Nanobody variants against a DUF1987 domain-containing protein

A tryptophan was the most distinctive residue of the site, set in a helix among leucines, a proline and acidic side chains, beside a short strand. The target was a DUF1987 domain-containing protein from a Sphingobacteriaceae bacterium, possibly a single domain of it, and the binder was a nanobody. Every structure and outcome here was computed, and nothing was measured at the bench.

Target sequence: MEKLILKETKHSPLVILDHTTGAFEIKGSSFLDNAHEFYTPLILWIRDYAKKPNSTTKVLFELNYINTSSQRMLFDLLKELNVLHKVGNIVHIDWLYDESDYDLRDVGEDLLSFMDFSYKIIEKVS

Starting binder: QVQLVETGGGLVQPGGSLRLSCTASGFEFDDDLTTWYRQAPGKQRELVAVILGDSTWKNYTDSVRGRFTISRDNTKNMVYLQMNSLKPEDTAVYYCNVNQTGSWGQGTQVTVSS

A model of the two together, with the target as the first chain:
Amino acid sequence: MEKLILKETKHSPLVILDHTTGAFEIKGSSFLDNAHEFYTPLILWIRDYAKKPNSTTKVLFELNYINTSSQRMLFDLLKELNVLHKVGNIVHIDWLYDESDYDLRDVGEDLLSFMDFSYKIIEKVS
Amino acid sequence: QVQLVETGGGLVQPGGSLRLSCTASGFEFDDDLTTWYRQAPGKQRELVAVILGDSTWKNYTDSVRGRFTISRDNTKNMVYLQMNSLKPEDTAVYYCNVNQTGSWGQGTQVTVSS
Repeated sequence: MEKLILKETKHSPLVILDHTTGAFEIKGSSFLDNAHEFYTPLILWIRDYAKKPNSTTKVLFELNYINTSSQRMLFDLLKELNVLHKVGNIVHIDWLYDESDYDLRDVGEDLLSFMDFSYKIIEKVS
Repeated sequence: QVQLVETGGGLVQPGGSLRLSCTASGFEFDDDLTTWYRQAPGKQRELVAVILGDSTWKNYTDSVRGRFTISRDNTKNMVYLQMNSLKPEDTAVYYCNVNQTGSWGQGTQVTVSS
């Protein structure tokens, strides 16, 4: 395994997937029409990580914006983490949203409500 | 400025082999994510293979697993896709991408036909 890092762009988030610490981070905006192109390599990476995971996997989402095609792919990514949880590993998600961004809060609640791992939906105070 | 050039496509019979090359100019490869995609006429561009950094992680879409091999040579600033046991459904324009930047080259045509 190798740590995966993608730099933030105007339309795609910063991504940090660190197999040695179990600390994952997805930050910024996900405004992608062809979101499957962006997210499929990440989903494959997580599937391979799940073969020998860290005992604890902690994921931080700090998005400014996420469009519908990205939400569908993010749901698939979260399902891979849910498989990891169901086989006995610790998975925890923090979903941060900017103050008064209730649309982003609701996206987090909608996506994470389908999952079995623990999560917190946190208003970002800056 | 990064420019991507794909080469190595061509016409081949079913069961044949091709090796594609991806060359980037304007920077050196280091810890970059490199992906191969393909796009058949009228279809979405789909992932084929992915490789990280110094080749310690790589993966493939299910339809090519066991037939295609991605590799990289950082000393030559090159990423390769070795395609074996080619099938008509592998016919497409093949593109490489670095770090999911959304910048695309012209691609290289692969045609598998008897």

Numbering ran sequentially along each chain, without an antibody scheme. In the starting model, the binder's framework residues Y37, Q44, R45 and L47 lay along the target's helix from H36 to P41. Its CDR2 loop covered target E2, L4, L44, D48 and the tryptophan, W45, while CDR1 and CDR3 met target L6. Each variant was compared with the reference, the best design up to that point.

L to Y at position 33 in CDR1 and Q to R at position 100 in CDR3, compared with the starting design, produced much looser predicted binding. Y33 kept the leucine's contact with target L6, reached P41 and hydrogen bonded to the F38 backbone. R100 still lay against target F38 but lost the glutamine's L6 contact and its backbone hydrogen bonds to E37 and F38. The framework also let go of target H36. Neither mutation was kept.

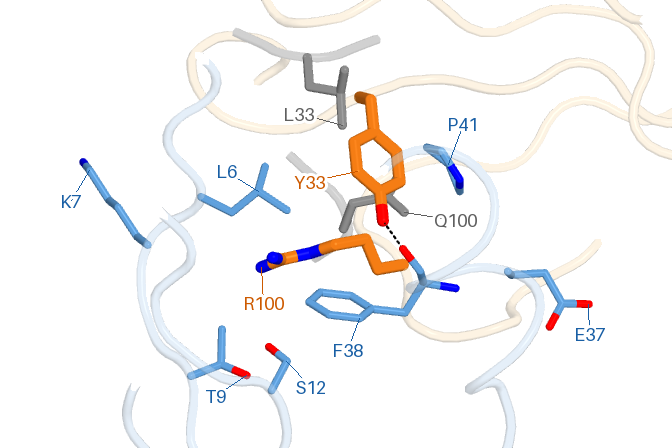
L to Y at 33 and Q to R at 100 near target L6, E37, F38 and P41, with old side chains gray, new ones orange and target residues blue. Here and below, any dashes link polar atoms that lie close in one sampled model; only those that persist from model to model count as bonds in the text.

For predicted binding, L to A at position 52 with N to Q at position 59, both in CDR2, was detrimental. The alanine still touched target E2 but no longer reached L4. Q59 preserved the asparagine's contact with target L44 and hydrogen bond to D48. Lost hydrophobic contact or a longer, more flexible amide could have been the cost. The reference stayed.

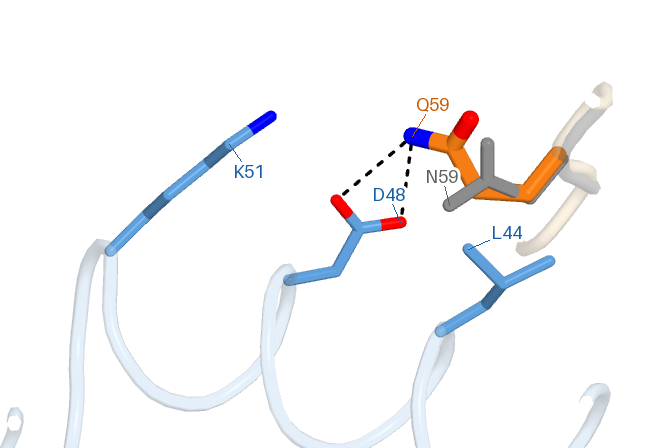
N to Q at position 59, with target L44 and D48.

With T to I at position 35 in CDR1 and D to N at position 54 in CDR2, the binder was expected to bind more avidly. Threonine had only grazed target P41, whereas isoleucine rested against its nonpolar ring. D54 had put a negative charge beside target E2, and the neutral N54 instead nestled against that residue with a backbone hydrogen bond. Either change could have helped, and this variant became the reference.

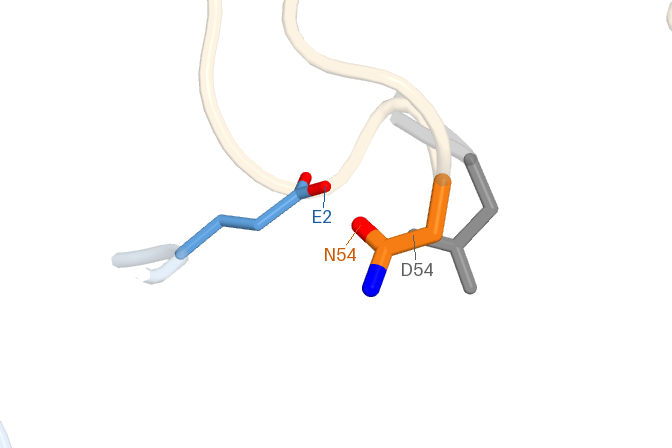
D to N at position 54, beside target E2.

The bottom line on L to F at position 33 with N to F at position 99 in CDR3 was much poorer predicted binding. F33 extended from target L6 to L4 and P41, and F99 pressed on L6 and F38 where asparagine had only brushed L6. However, binder I35 left target P41, and binder Y37 and G53 lost hydrogen bonds. The rings may have displaced their neighbors, and both were dropped.

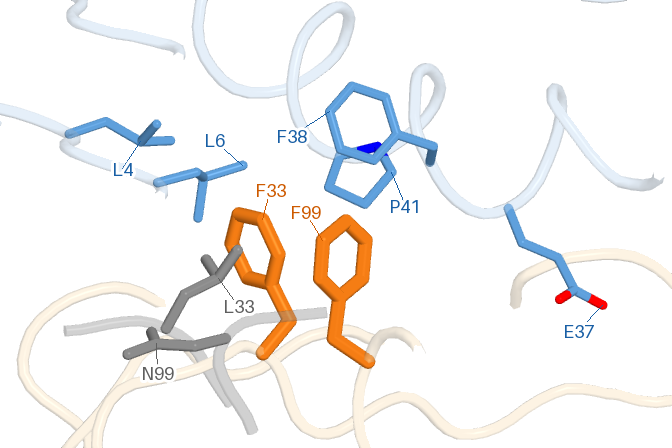
L to F at 33 and N to F at 99, with target L4, L6, F38 and P41.

Predicted affinity after G to S at position 53 in CDR2 and N to F at position 99 was sharply reduced. S53 made no lasting contact, giving up the glycine's backbone hydrogen bond to target E2. F99 again met target L6 and F38, while binder Q100 lost L6 and binder Y37 lost its hydrogen bond to the E37 backbone. Crowding around the ring was a plausible cause. The reference was unchanged.

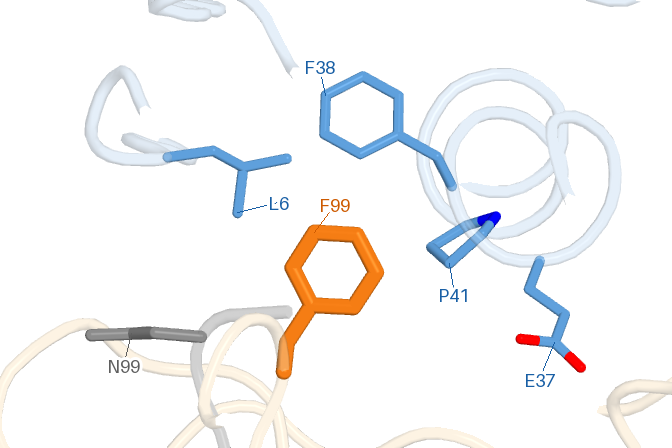
N to F at position 99, with target L6, E37 and F38.

L to S at position 52 and G to S at position 53, compared with the reference, produced roughly equivalent predicted binding. Position 52 lost target L4, but both serines hydrogen bonded to target E2, as did binder N54, perhaps in compensation. Binder Q100 lost its hydrogen bonds to the target backbone. The pair was not kept, though tolerance of S53 here cast suspicion on F99 in the previous variant.

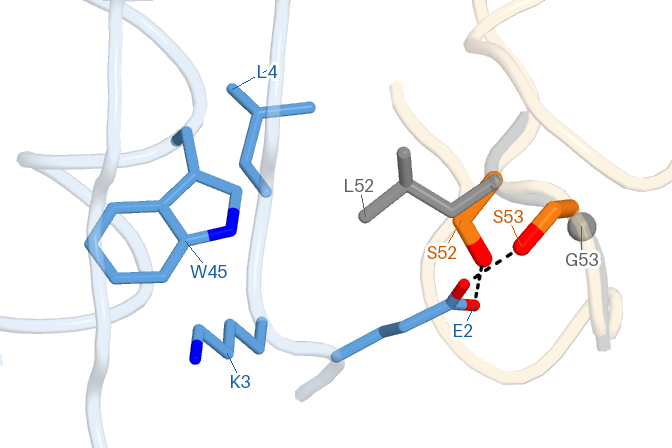
L to S at 52 and G to S at 53, with target E2 and L4.

For modelled binding, L to R at position 33 with S to K at position 55 in CDR2 was detrimental. R33 retained target L6 and added P41 and a hydrogen bond to the F38 backbone, while binder Q100 lost its own bond to F38 and its contact with L6. K55, like the serine, hardly reached target E2. A charge probably suited the nonpolar patch around position 33 poorly. Both mutations were discarded.

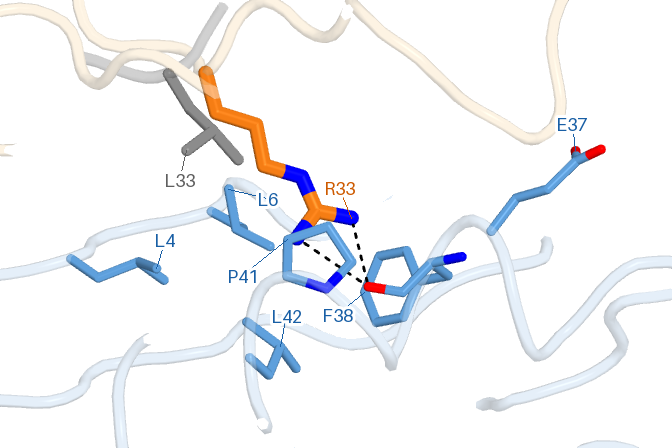
L to R at position 33, with target L6, F38 and P41.

With N to Y at position 54 and Q to G at position 100, the binder was predicted to bind more avidly. The contacts did not readily explain this: Y54 lost the asparagine's hold on target E2, and G100 gave up the glutamine's contacts, merely skimming target E37. Removing bulk may have let the binder settle differently, since its L33 now reached target P41 and its S55 hydrogen bonded to E2, replacing bonds from G53 and T56. This variant became the reference.

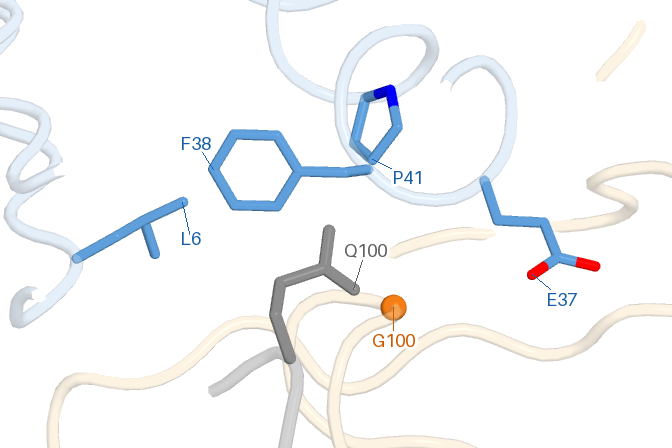
Q to G at position 100, with target L6, E37, F38 and P41.

The bottom line on S to G at position 55 with N to F at position 99 was far poorer computed binding. Glycine removed the serine's hydrogen bond to target E2, although the binder's Y54 and T56 backbones took up that residue. F99 turned light contacts with target L6 and F38 into close ones, but binder L33 lost target L4 and the framework lost H36. The reference stood.

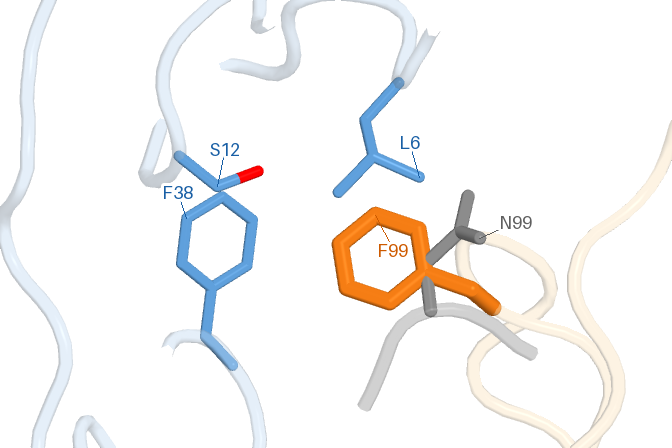
N to F at position 99, with target L6 and F38.

Predicted affinity after F to I at position 29 and I to T at position 35, both in CDR1, was greatly reduced. Position 29 had no stable target contact with either side chain. The restored threonine fell short of target P41, the framework lost H36, and binder G53 and T56 replaced S55 in bonding to E2. This supported a role for I35, though I29 could have altered the loop's shape. Neither was carried forward.

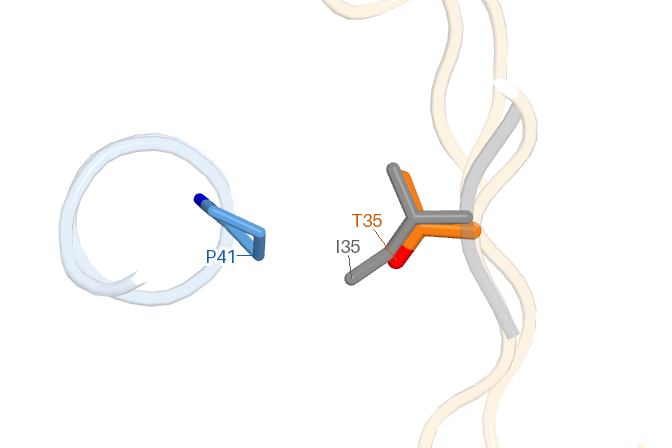
I to T at position 35, beside target P41.

N to Y at position 99 and G to R at position 100, compared with the reference, produced much looser predicted binding. Y99 leaned on target L6 and F38 as phenylalanine had, and binder T101 lost F38. Where glycine had skimmed target E37, R100 brought a positive charge close to target K7. Bulk and repulsion were both plausible penalties, and the pair was dropped.

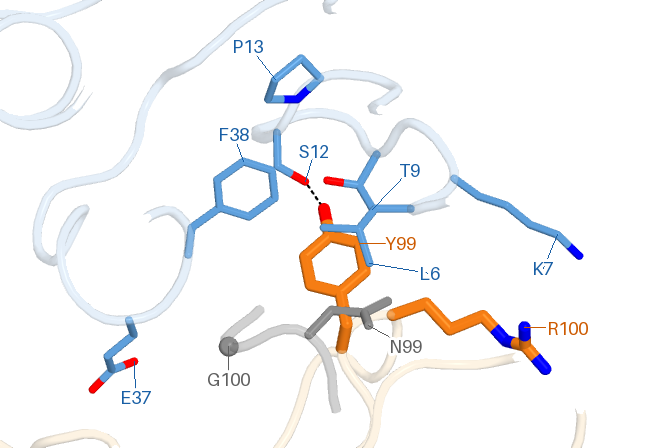
N to Y at 99 and G to R at 100, with target L6, K7 and F38.

For predicted binding, G to S at position 53 with N to F at position 99, now on the reference carrying G100, was strongly detrimental. Unlike the glycine, S53 hydrogen bonded to target E2, though binder S55 lost its bond there. F99 again sat on target L6 and F38, while binder L33 lost target L4 and binder Q44 lost H36. Shrinking position 100 had apparently not made room for a ring next door. The reference stayed.

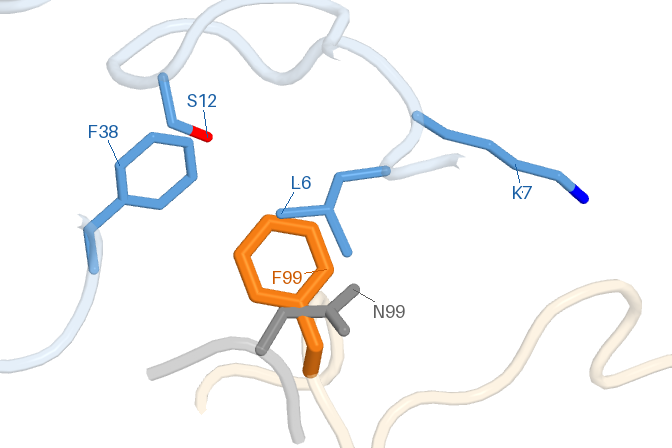
N to F at position 99, with target L6, K7 and F38.

With L to F at position 33 and N to F at position 99, also revisited on this reference, the binder was expected to bind far less avidly. No reliable complex emerged, so the new contacts could not be read. L33 had spanned target L4, L6 and P41, with N99 lightly touching L6, E37 and F38. Two rings may have overfilled that shared space. Neither was kept.

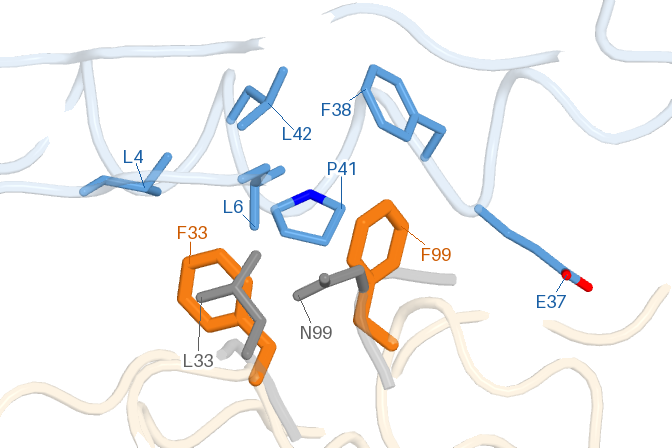
L to F at 33 and N to F at 99, with target L4, L6, F38 and P41.

The bottom line on S to V at position 55 with N to S at position 59 was poorer predicted binding. Valine, lacking a hydroxyl, lost target E2, though binder T56 picked up a hydrogen bond there. S59 still touched target L44 but no longer bonded to D48, probably being too short. The framework also released target H36. The reference was unchanged.

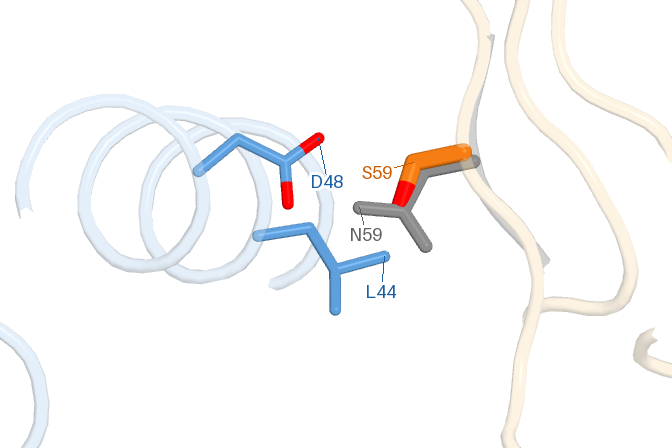
N to S at position 59, with target L44 and D48.

Predicted affinity after W to M at position 57 in CDR2 and N to R at position 99 was greatly reduced, with no trustworthy placement of the binder. W57 had rested against target W45 and hydrogen bonded to D48, a pairing methionine could not be expected to reproduce. R99 introduced length and charge where asparagine had lightly met target L6, E37 and F38. Either could have been responsible, and both were dropped.

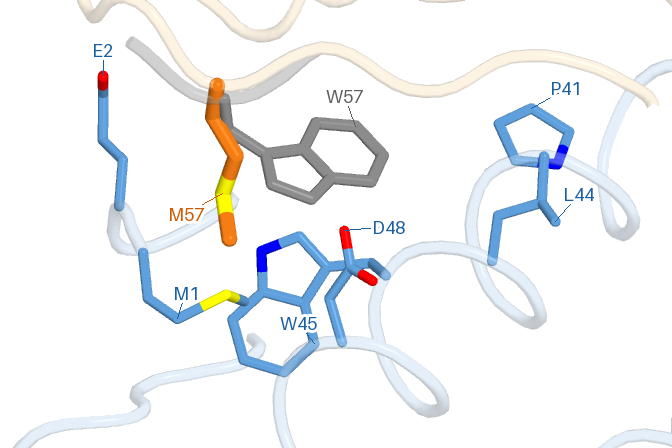
W to M at position 57, with the variant laid onto the earlier design's pose near target L44, W45 and D48.

S to R at position 55 and W to F at position 57, compared with the reference, produced far looser predicted binding, and the binder's position was again uncertain. Phenylalanine kept an aromatic ring but lacked the indole NH suited to target D48. Arginine replaced the serine's short hydrogen bond to target E2 with a long side chain, whose complementary charge did not rescue the variant. The reference stood.

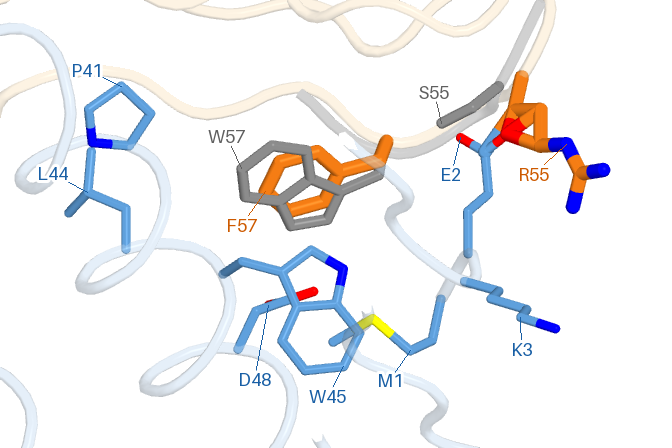
W to F at 57 and S to R at 55, with target E2, W45 and D48.

For computed binding, L to K at position 33 with S to D at position 55 was strongly detrimental, leaving no dependable model of the complex. In the reference's pose, lysine would have carried a charge into the leucine's place among target L4, L6 and P41. Aspartate would have faced target E2 with a like charge where serine had hydrogen bonded. Neither was kept.

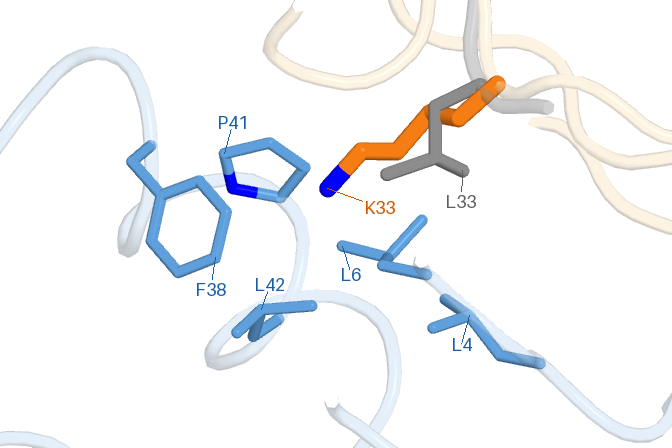
L to K at position 33, with the variant laid onto the earlier design's pose near target L4, L6 and P41.

The best design overall carried T to I at position 35, D to Y at position 54 by way of N, and Q to G at position 100. It was predicted to bind far better than the start, with a confidently modelled interface.

Final binder: QVQLVETGGGLVQPGGSLRLSCTASGFEFDDDLTIWYRQAPGKQRELVAVILGYSTWKNYTDSVRGRFTISRDNTKNMVYLQMNSLKPEDTAVYYCNVNGTGSWGQGTQVTVSS

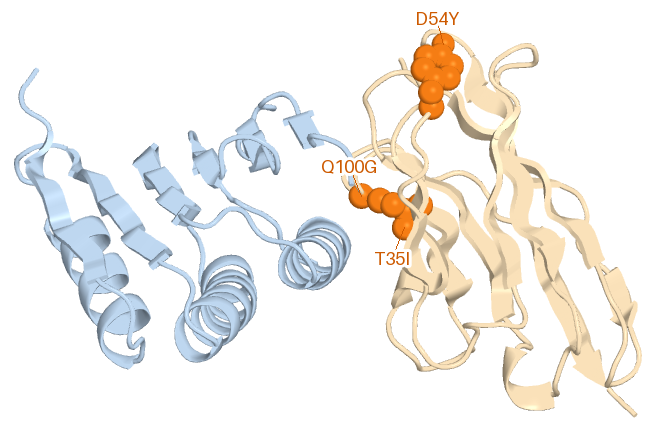
The whole final complex, with the target pale blue, the binder pale orange and the side chains that differ from the start as orange spheres.

Because mutations came in pairs, preferences at single positions remained inferences. The predictions favored medium-sized aliphatic side chains over the target's L4, L6 and P41, supplied by binder L33 and I35, with L52 alongside. Toward target L44, W45 and D48 they favored binder W57 and N59, each combining close contact with a hydrogen bond to D48. Near target E2 they favored a small neutral hydrogen bond donor at binder position 55 and an uncharged residue at 54. The unmutated framework carried the rest: binder Y37 and W104 met target E37, R45 formed a salt bridge with it, Q44 and R45 held H36, and L47 covered T40, P41 and L44.

In CDR3 the predictions favored little bulk, with N99 and G100 beside T101, which rested on target F38. They disfavored aromatic or charged residues at binder position 33, large residues at 99, arginine at 100, acids near target E2 and replacement of W57. Extra contact from a larger side chain often came with losses elsewhere, so the models favored modest side chains that left the rest of the interface seated.